An arginine in a helix of nucleoside 2-deoxyribosyltransferase stood out at this site: a leucine and two phenylalanines of the starting design, a 65-residue helical minibinder, gathered around it. All structures here were modeled, and the effects on binding are estimates that no experiment has checked.

Target sequence: MKKIMIGGSMTFAQQMKDTKKKLENMGYEVFVPLDTEHIIEDPDKKTNVQFMKELGVGRGDADLVAKSDAFVILNYPKHGIEGYVGPGAYRDLSVAWWLKKKIFFLFPYDENQNNQKYEMLGFELIILDGDIKKVKKYLSQYENNALWEHKNCGQAG

Starting binder: SLAVLRFLARTFLDVAERAGNEELAERLQAVLDDPDATEEDYIRGIEAADDAIYTDPNVLAAFLD

A model of the two together, with the target as the first chain:
């Protein structure tokens, strides 16, 4: 069973939960950030440092990326940025890239996101154009590094 | 690679600035501005930022944003 880690701003915690269910119905094992349910239940947890430390936010989510076959960022609009990627998601993205995982963005990234566009050109991203079901096309075709390079994110850069 | 470490340092600089954590921001900016910075210099800065997630609630909130 292929494993998928979902990432993104914790503003989108509900969307992460909903997307997890959709991908599970497609036959994937799916992880969301460790704090997803807690933030849905109590948004004030976002500033509770002791709670987040005990839960293992950050390092624990990086471990979920490491054990996954693919990383999917839910880059919905935020802060006037159409394909918003938050700092935690950028950290998990770097882990996924370092470990040679397949990386998907739900929407095209917005090149106007400050301080990151140069580095984004170095990440090979697969853009789903708002359709999470397209992951099945690319994971079912994931056989070797040559397919990875042909499916690369040159169109995104 | 140094490119990934620079990406992370810039990410955490953005976090520090959003959080108003000037000490962390100055530390990360110094590493990014140093053309002779080593991988160890970047790693130490990134580790300081990672620790700040658990000690400064504004850093935590910005990281999760």
């Amino acid at each position: 069973m292929k494993k998928i880690m979902i990432g993104g701003s914790m503003t989108f915690a509900q969307q992460m939960k909903d997307t997890k269910k959709k991908l599970e119905n497609m036959g994937y094992e799916v992880f969301v950030p460790l704090d997803t349910e807690h933030i849905i239940e109590d948004p004030d947890k976002k500033t509770n440092v002791q709670f987040m430390k005990e839960l293992g936010v950050g390092r624990g989510d990086a471990d979920l990326v490491a054990k996954s076959d693919a990383f999917v960022i839910l880059n919905y609009p935020k802060h006037g940025i159409e394909g918003y990627v938050g700092p935690g998601a950028y950290r998990d993205l770097s882990v996924a890239w370092w470990l040679k995982k397949k990386i998907f963005f739900l929407f095209p990234y917005d090149e106007n996101q400050n301080n990151q566009k140069y580095e984004m050109l170095g990440f090979e991203l697969i853009i789903l154009d708002g359709d999470i079901k397209k992951v099945k096309k690319y994971l079912s075709q994931y056989e070797n590094n040559a397919l990875w390079e042909h499916k690369n994110c040159g169109q995104a850069g | 690679s140094l490119a990934v470490l620079r990406f992370l340092a810039r990410t955490f600089l953005d976090v520090a600035e959003r959080a108003g954590n000037e000490e962390l921001a100055e530390r990360l900016q110094a590493v990014l501005d140093d053309p002779d910075a080593t991988e160890e210099d970047y790693i130490r800065g990134i580790e300081a930022a990672d620790d700040a997630i658990y000690t400064d609630p504004n850093v935590l909130a910005a990281f999760l944003d």

That arginine was target Arg91. The binder's first helix ran past it, from target Trp97 to Pro87, while the third and fourth helices met the region from target Lys46 to Arg59. Each candidate was made by editing the parent, the best binder up to that point, and was compared with it.

Candidate 1 carried Val4Leu, near the start of the first helix, where valine touched target Trp97. Predicted binding was improved, and this became the parent. Leucine kept that contact and added target Ser94 and Trp98, probably because its longer nonpolar side chain could reach both indole rings.

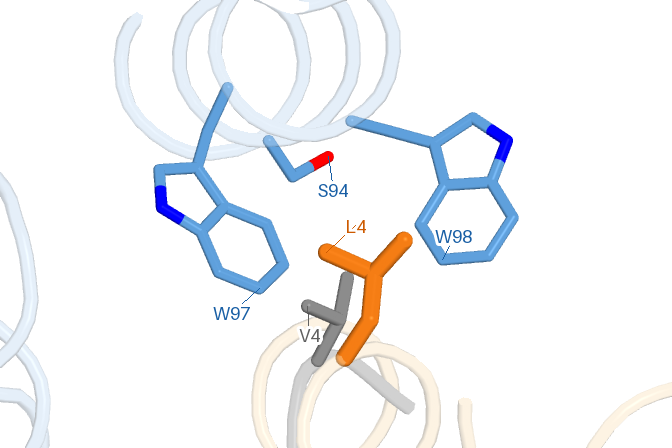
Val4Leu beside target Ser94, Trp97 and Trp98, with the old side chain gray, the new one orange and target residues blue. Dashes in these pictures mark polar contacts in a single prediction; the text goes by what most predictions agree on, which may be fewer bonds.

Candidate 2 made Phe7Ile one turn along, where the ring lay against target Tyr90, Ser94, Glu119 and Phe123. The edit was predicted to be neutral and was not kept. Isoleucine traded target Ser94 for Trp97, suggesting that this largely aromatic patch could accept an aliphatic partner too.

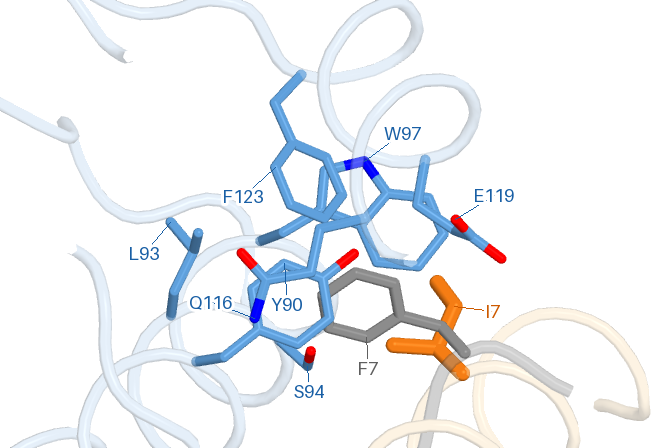
Phe7Ile among target Tyr90, Ser94, Trp97, Glu119 and Phe123.

In candidate 3, Tyr54Gly removed a third-helix side chain that rested on target Met52 and Lys53 and hydrogen-bonded to the backbone of Gly58. The calculation strongly disfavored it. Glycine only grazed target Val49 and Lys53. Lost packing and hydrogen bonding were the likely causes, and glycine may also have loosened the helix.

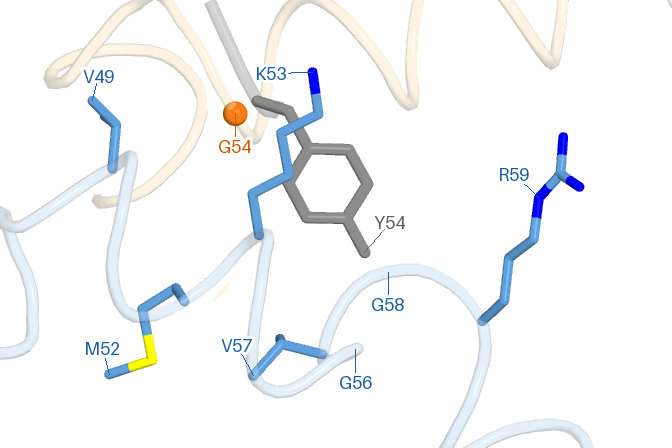
Tyr54Gly with target Val49, Met52, Lys53 and Gly58.

Candidate 4 combined Arg18His/Leu64Phe. In the first helix, Arg18 hydrogen-bonded to target Tyr84 and touched Pro87; in the fourth, Leu64 contacted target Met10 and Lys46 and shared a backbone hydrogen bond with Met10. Predicted binding was greatly reduced. The binder could not be placed reliably, so its contacts offered no explanation and neither edit could be singled out.

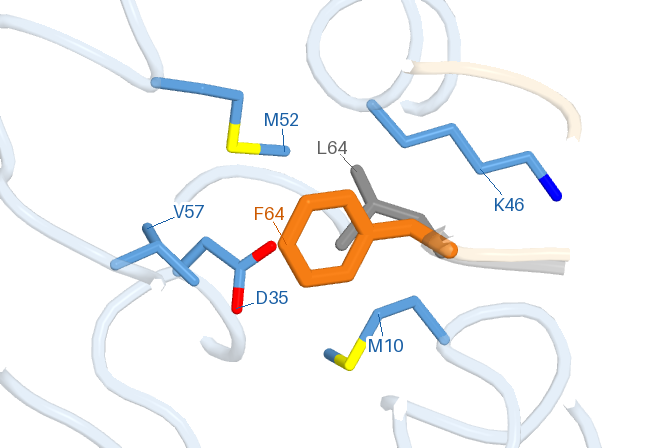
Leu64Phe with target Met10, Asp35, Lys46 and Met52.

Candidate 5 introduced Phe63Tyr in the fourth helix. Phenylalanine sat against target Gly88 and Arg91, with a backbone hydrogen bond to Gly88. The edit was predicted to be beneficial and was carried forward. Tyrosine preserved those contacts, reached target Gly58 and hydrogen-bonded to Arg91, which also gained a salt bridge from binder Asp50. The hydroxyl probably gave the arginine a polar partner without sacrificing ring packing.

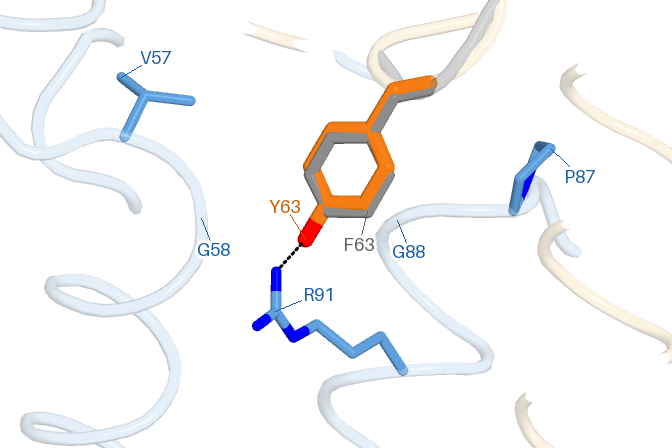
Phe63Tyr beside target Gly58, Gly88 and Arg91.

Candidate 6 tested Thr11Lys in the first helix, where threonine touched target Pro87 and hydrogen-bonded to Gln116. Predicted binding was reduced. Lysine still bonded to target Gln116 but contacted Tyr90 in place of Pro87, perhaps because a long, charged chain fitted poorly beside the proline.

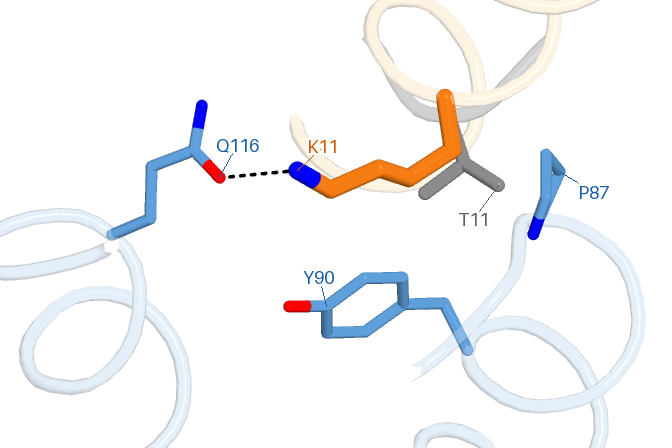
Thr11Lys with target Pro87, Tyr90 and Gln116.

Candidate 7 paired Ala3Pro/Thr11Val, replacing that same threonine and a first-helix alanine with no consistent target contact. The calculation favored the pair, which became the parent. Pro3 brushed target Leu121, while Val11 held target Pro87, gave up the Gln116 bond and gained Tyr118. Binder Phe7 and Arg10 also reached Tyr118, and binder Arg6 formed a salt bridge with target Glu119, though Leu4 left target Trp97. A compact nonpolar group plausibly suited the proline and tyrosine rings, but neither edit was tested alone.

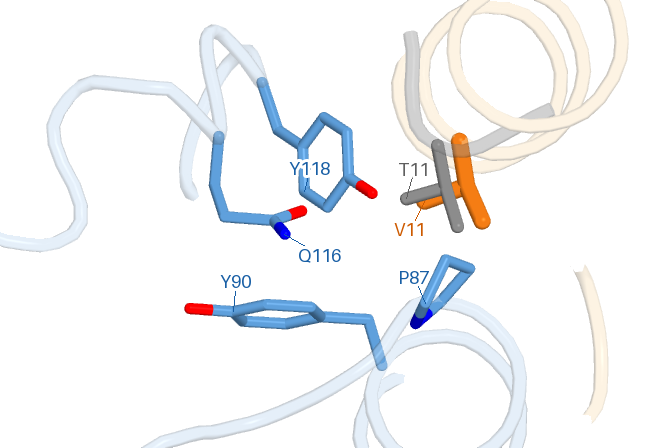
Thr11Val with target Pro87, Tyr90, Gln116 and Tyr118.

Candidate 8 carried Tyr54Arg/Leu64Ala. In this parent, Tyr54 lay on target Met52 and Lys53 and bonded to the Val57 backbone, while Leu64 met target Met10 and Lys46. The pair was predicted to be strongly deleterious. Arginine retained only target Lys53; alanine kept its packing and backbone bond with target Met10 but lost Lys46. Thinner packing at both sites, and a positive charge placed beside a lysine, may each have contributed.

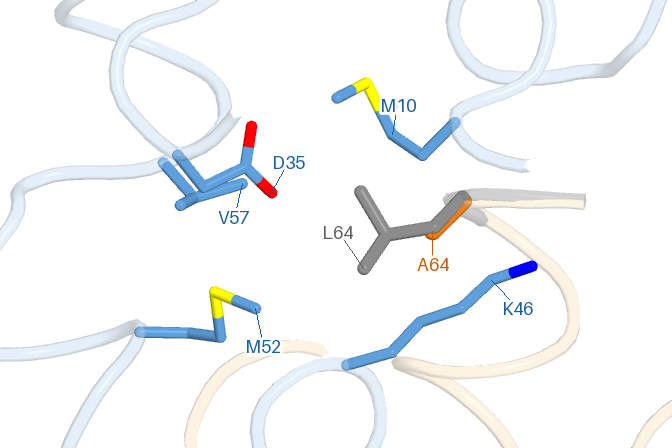
Leu64Ala with target Met10, Asp35, Lys46 and Met52.

In candidate 9, Ala62Phe enlarged a fourth-helix residue that only skimmed target Pro87. It was disfavored by the calculation. The ring found no new partner, and binder Arg18 lost target Tyr84 and Pro87. Although some packing was gained elsewhere, the added bulk may have disturbed the seating of the first helix.

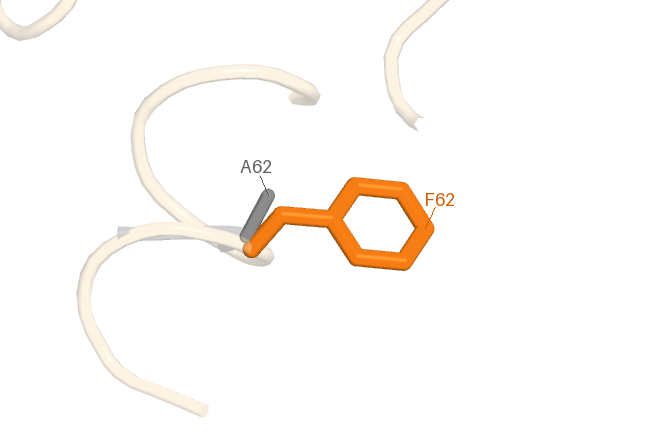
Ala62Phe, with no target residue near enough to be drawn.

Candidate 10 placed Asp56Trp in the loop before the fourth helix, where aspartate had marginal contact with target Val49. Predicted binding was sharply reduced. Tryptophan was equally peripheral, while binder Phe7 lost target Met120 and binder Arg10 lost its packing against target Glu119. These shifts hardly explained so large an effect; the loop itself may have needed a small polar residue.

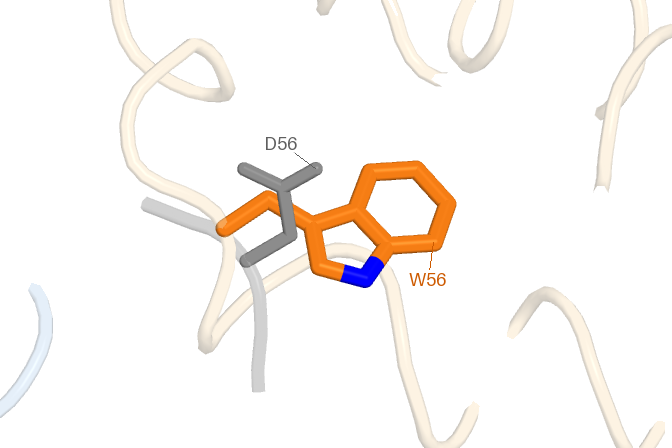
Asp56Trp, with the old binder laid onto the new pose and no target residue within drawing range.

Candidate 11 made Asp50Glu, lengthening a third-helix acid that formed salt bridges with target Arg59 and Arg91. Predicted binding was essentially unchanged, and the parent stayed. Glutamate kept both bridges, although binder Phe12 and Tyr63 no longer packed against target Arg91. Charge seemed to matter more here than length.

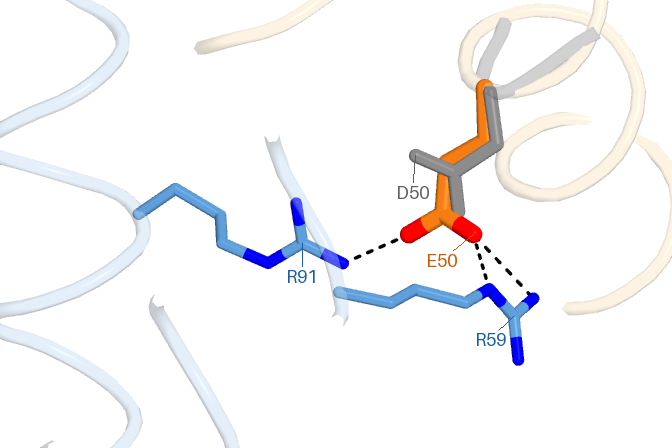
Asp50Glu with target Arg59 and Arg91.

Candidate 12, Val11Ile, added a carbon to the side chain lying against target Pro87 and Tyr118. It was predicted to be deleterious. Isoleucine held both and added target Tyr90, but binder Phe7 and Arg10 lost packing with target Met120 and Glu119, respectively. Even a little extra volume may have shifted the helix away from that loop.

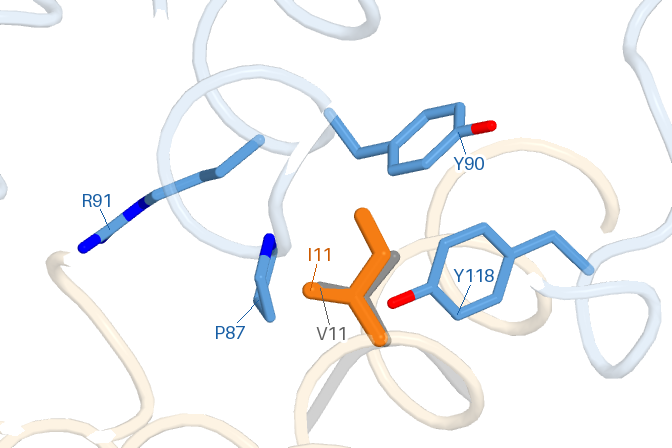
Val11Ile among target Pro87, Tyr90, Arg91 and Tyr118.

In candidate 13, Tyr54Met replaced the tyrosine that covered target Met52 and Lys53 and bonded to the Val57 backbone. The calculation disfavored it. Methionine preserved the packing without the hydrogen bond, and binder Asp50 lost its bridge to target Arg59. The penalty was milder than with glycine, suggesting that tyrosine's bulk and hydroxyl both contributed.

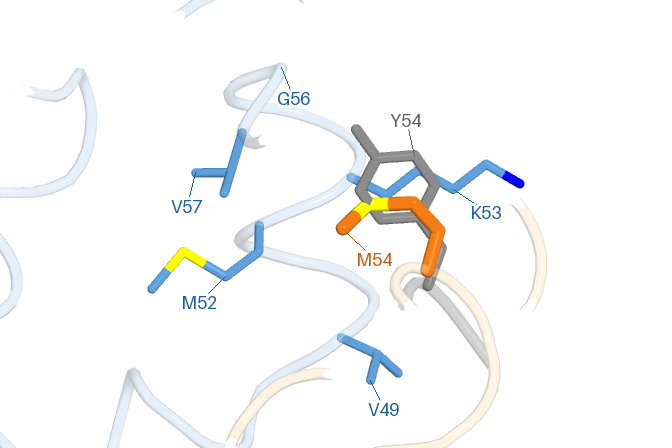
Tyr54Met beside target Met52, Lys53 and Val57.

Candidate 14 tested Glu47Asp in the third helix, where glutamate scarcely reached target Arg59. The calculation showed no clear preference, so the parent was retained. Aspartate formed a salt bridge with that arginine, which perhaps added little because binder Asp50 already paired with it.

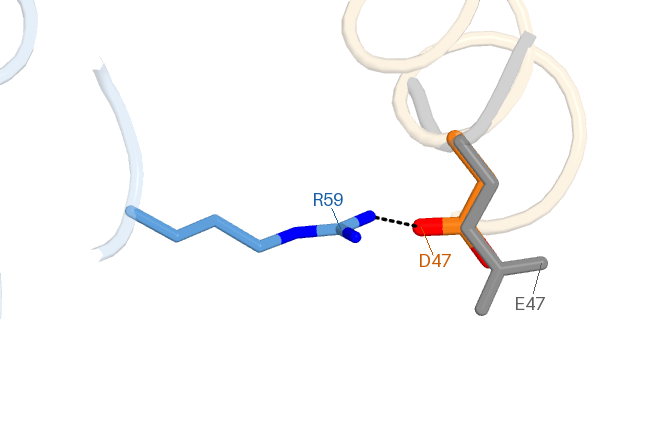
Glu47Asp beside target Arg59.

Candidate 15 carried Phe7Met. By now the ring touched target Tyr90, Ser94, Phe123 and the loop from Tyr118 to Leu121. The edit was predicted to be neutral and was not adopted. Methionine kept only target Ser94 and Phe123 but found Trp97, while binder Pro3 reached target Trp98 and binder Val11 reached target Tyr90. As with isoleucine here, new nonpolar contacts apparently offset those lost.

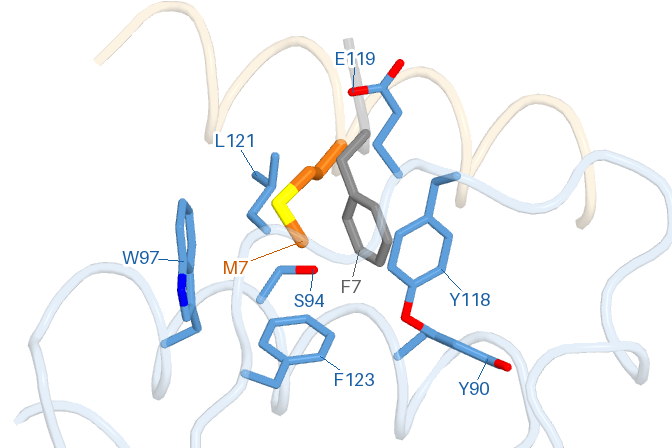
Phe7Met among target Tyr90, Ser94, Trp97, Tyr118 and Phe123.

Candidate 16 introduced Tyr63Asn, where tyrosine lay against target Gly58, Gly88 and Arg91 and hydrogen-bonded to the latter two. A large reduction in predicted binding followed. Asparagine kept the hydrogen bonds but none of the packing. This pointed to the ring as a major contributor, probably because a flat surface can lie close against glycine backbones and an arginine.

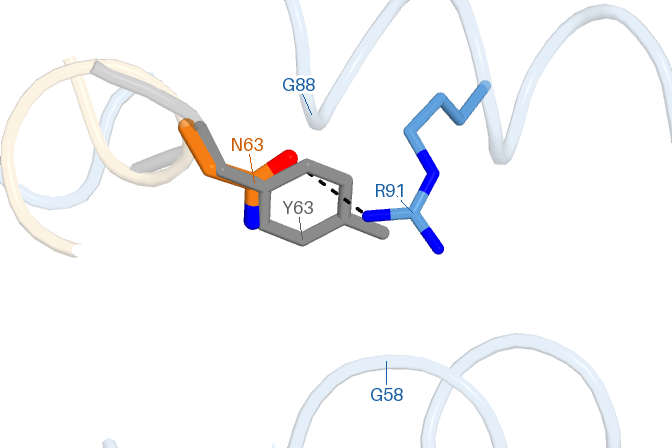
Tyr63Asn with target Gly58, Gly88 and Arg91.

Candidate 17 combined Phe12Met/Ala62Ile. Phe12, in the first helix, leaned on target Arg91, and Ala62 sat at the fringe of target Pro87. Together the edits were predicted to be deleterious. Methionine made no lasting target contact, and isoleucine stayed at the fringe. Uncovering the arginine, crowding binder position 62, or both could have been responsible.

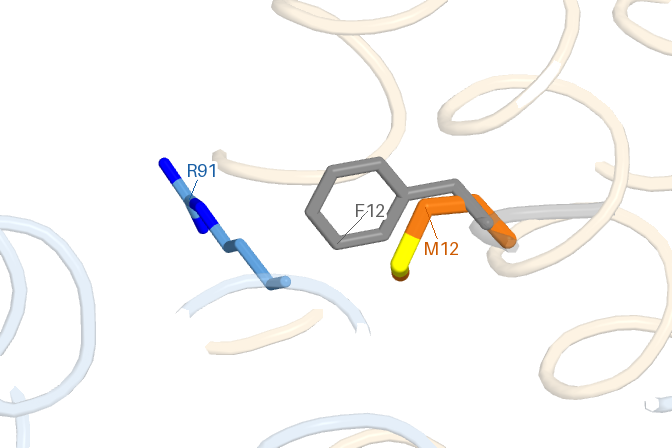
Phe12Met beside target Arg91.

In candidate 18, Val11Tyr put an aromatic ring where valine met target Pro87 and Tyr118. It was heavily disfavored by the calculation. Tyrosine exchanged both partners for target Tyr90, and target Tyr118 also lost packing from binder Arg10 and a hydrogen bond from binder Asp14. The ring was probably too large, consistent with the smaller penalty for isoleucine.

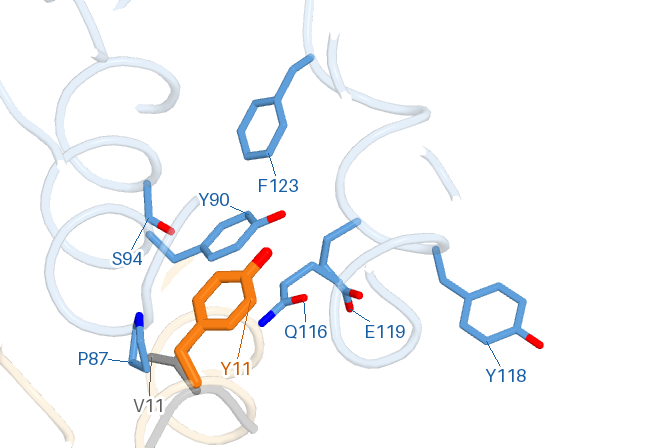
Val11Tyr among target Pro87, Tyr90, Tyr118 and Glu119.

Candidate 19 carried Val11Thr/Ala62Val, restoring threonine where valine contacted target Pro87 and Tyr118, and enlarging the alanine that grazed Pro87. Predicted binding was reduced. Thr11 kept only target Pro87, Val62 remained peripheral, and binder Phe7 lost target Tyr118 and Met120. This fitted a preference for a nonpolar residue at binder position 11, but every candidate that enlarged position 62 had been disfavored, so the cause remained unresolved.

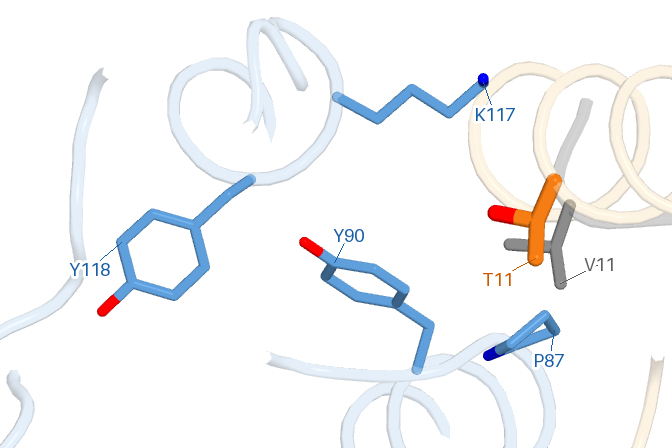
Val11Thr with target Pro87, Tyr90, Lys117 and Tyr118.

The best design overall was candidate 7, which differed from the start by Ala3Pro/Val4Leu/Thr11Val/Phe63Tyr. Its predicted binding was greatly improved over the starting binder, and its interface was modeled with confidence.

Final binder: SLPLLRFLARVFLDVAERAGNEELAERLQAVLDDPDATEEDYIRGIEAADDAIYTDPNVLAAYLD

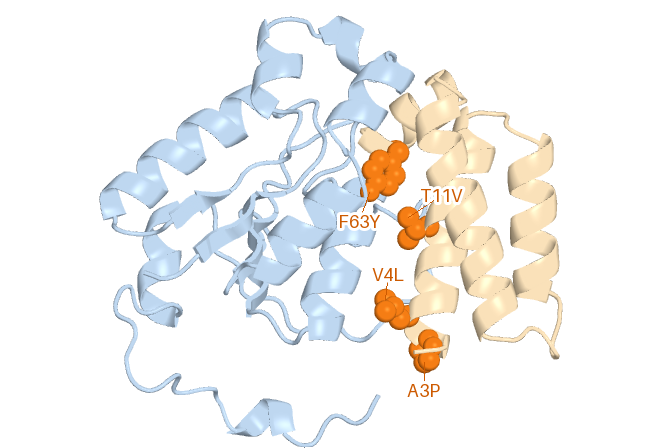
The final complex, with the target pale blue, the binder pale orange and side chains that differ from the start shown as orange spheres.

Against this target, the predictions favored tyrosines that both packed and hydrogen-bonded: binder Tyr63 against target Gly58, Gly88 and Arg91, and binder Tyr54 against target Met52, Lys53 and the nearby backbone. Along the first helix they favored leucine at position 4, by the target's tryptophans, and a compact nonpolar residue at 11, by target Pro87 and Tyr118, although valine's gain came together with Pro3. Binder position 7 accepted phenylalanine, isoleucine or methionine, and position 50 accepted either acid opposite target Arg59 and Arg91. Binder Phe12, Arg18 and Leu64 seemed worth keeping, on the evidence of paired edits only.

The predictions disfavored removing either tyrosine ring, placing long or bulky side chains at binder position 11, enlarging Ala62 and putting tryptophan in place of loop residue Asp56. An added contact was no guarantee of a predicted gain, so the approach they supported was to fit side chains to the available space while preserving the packing of their neighbors.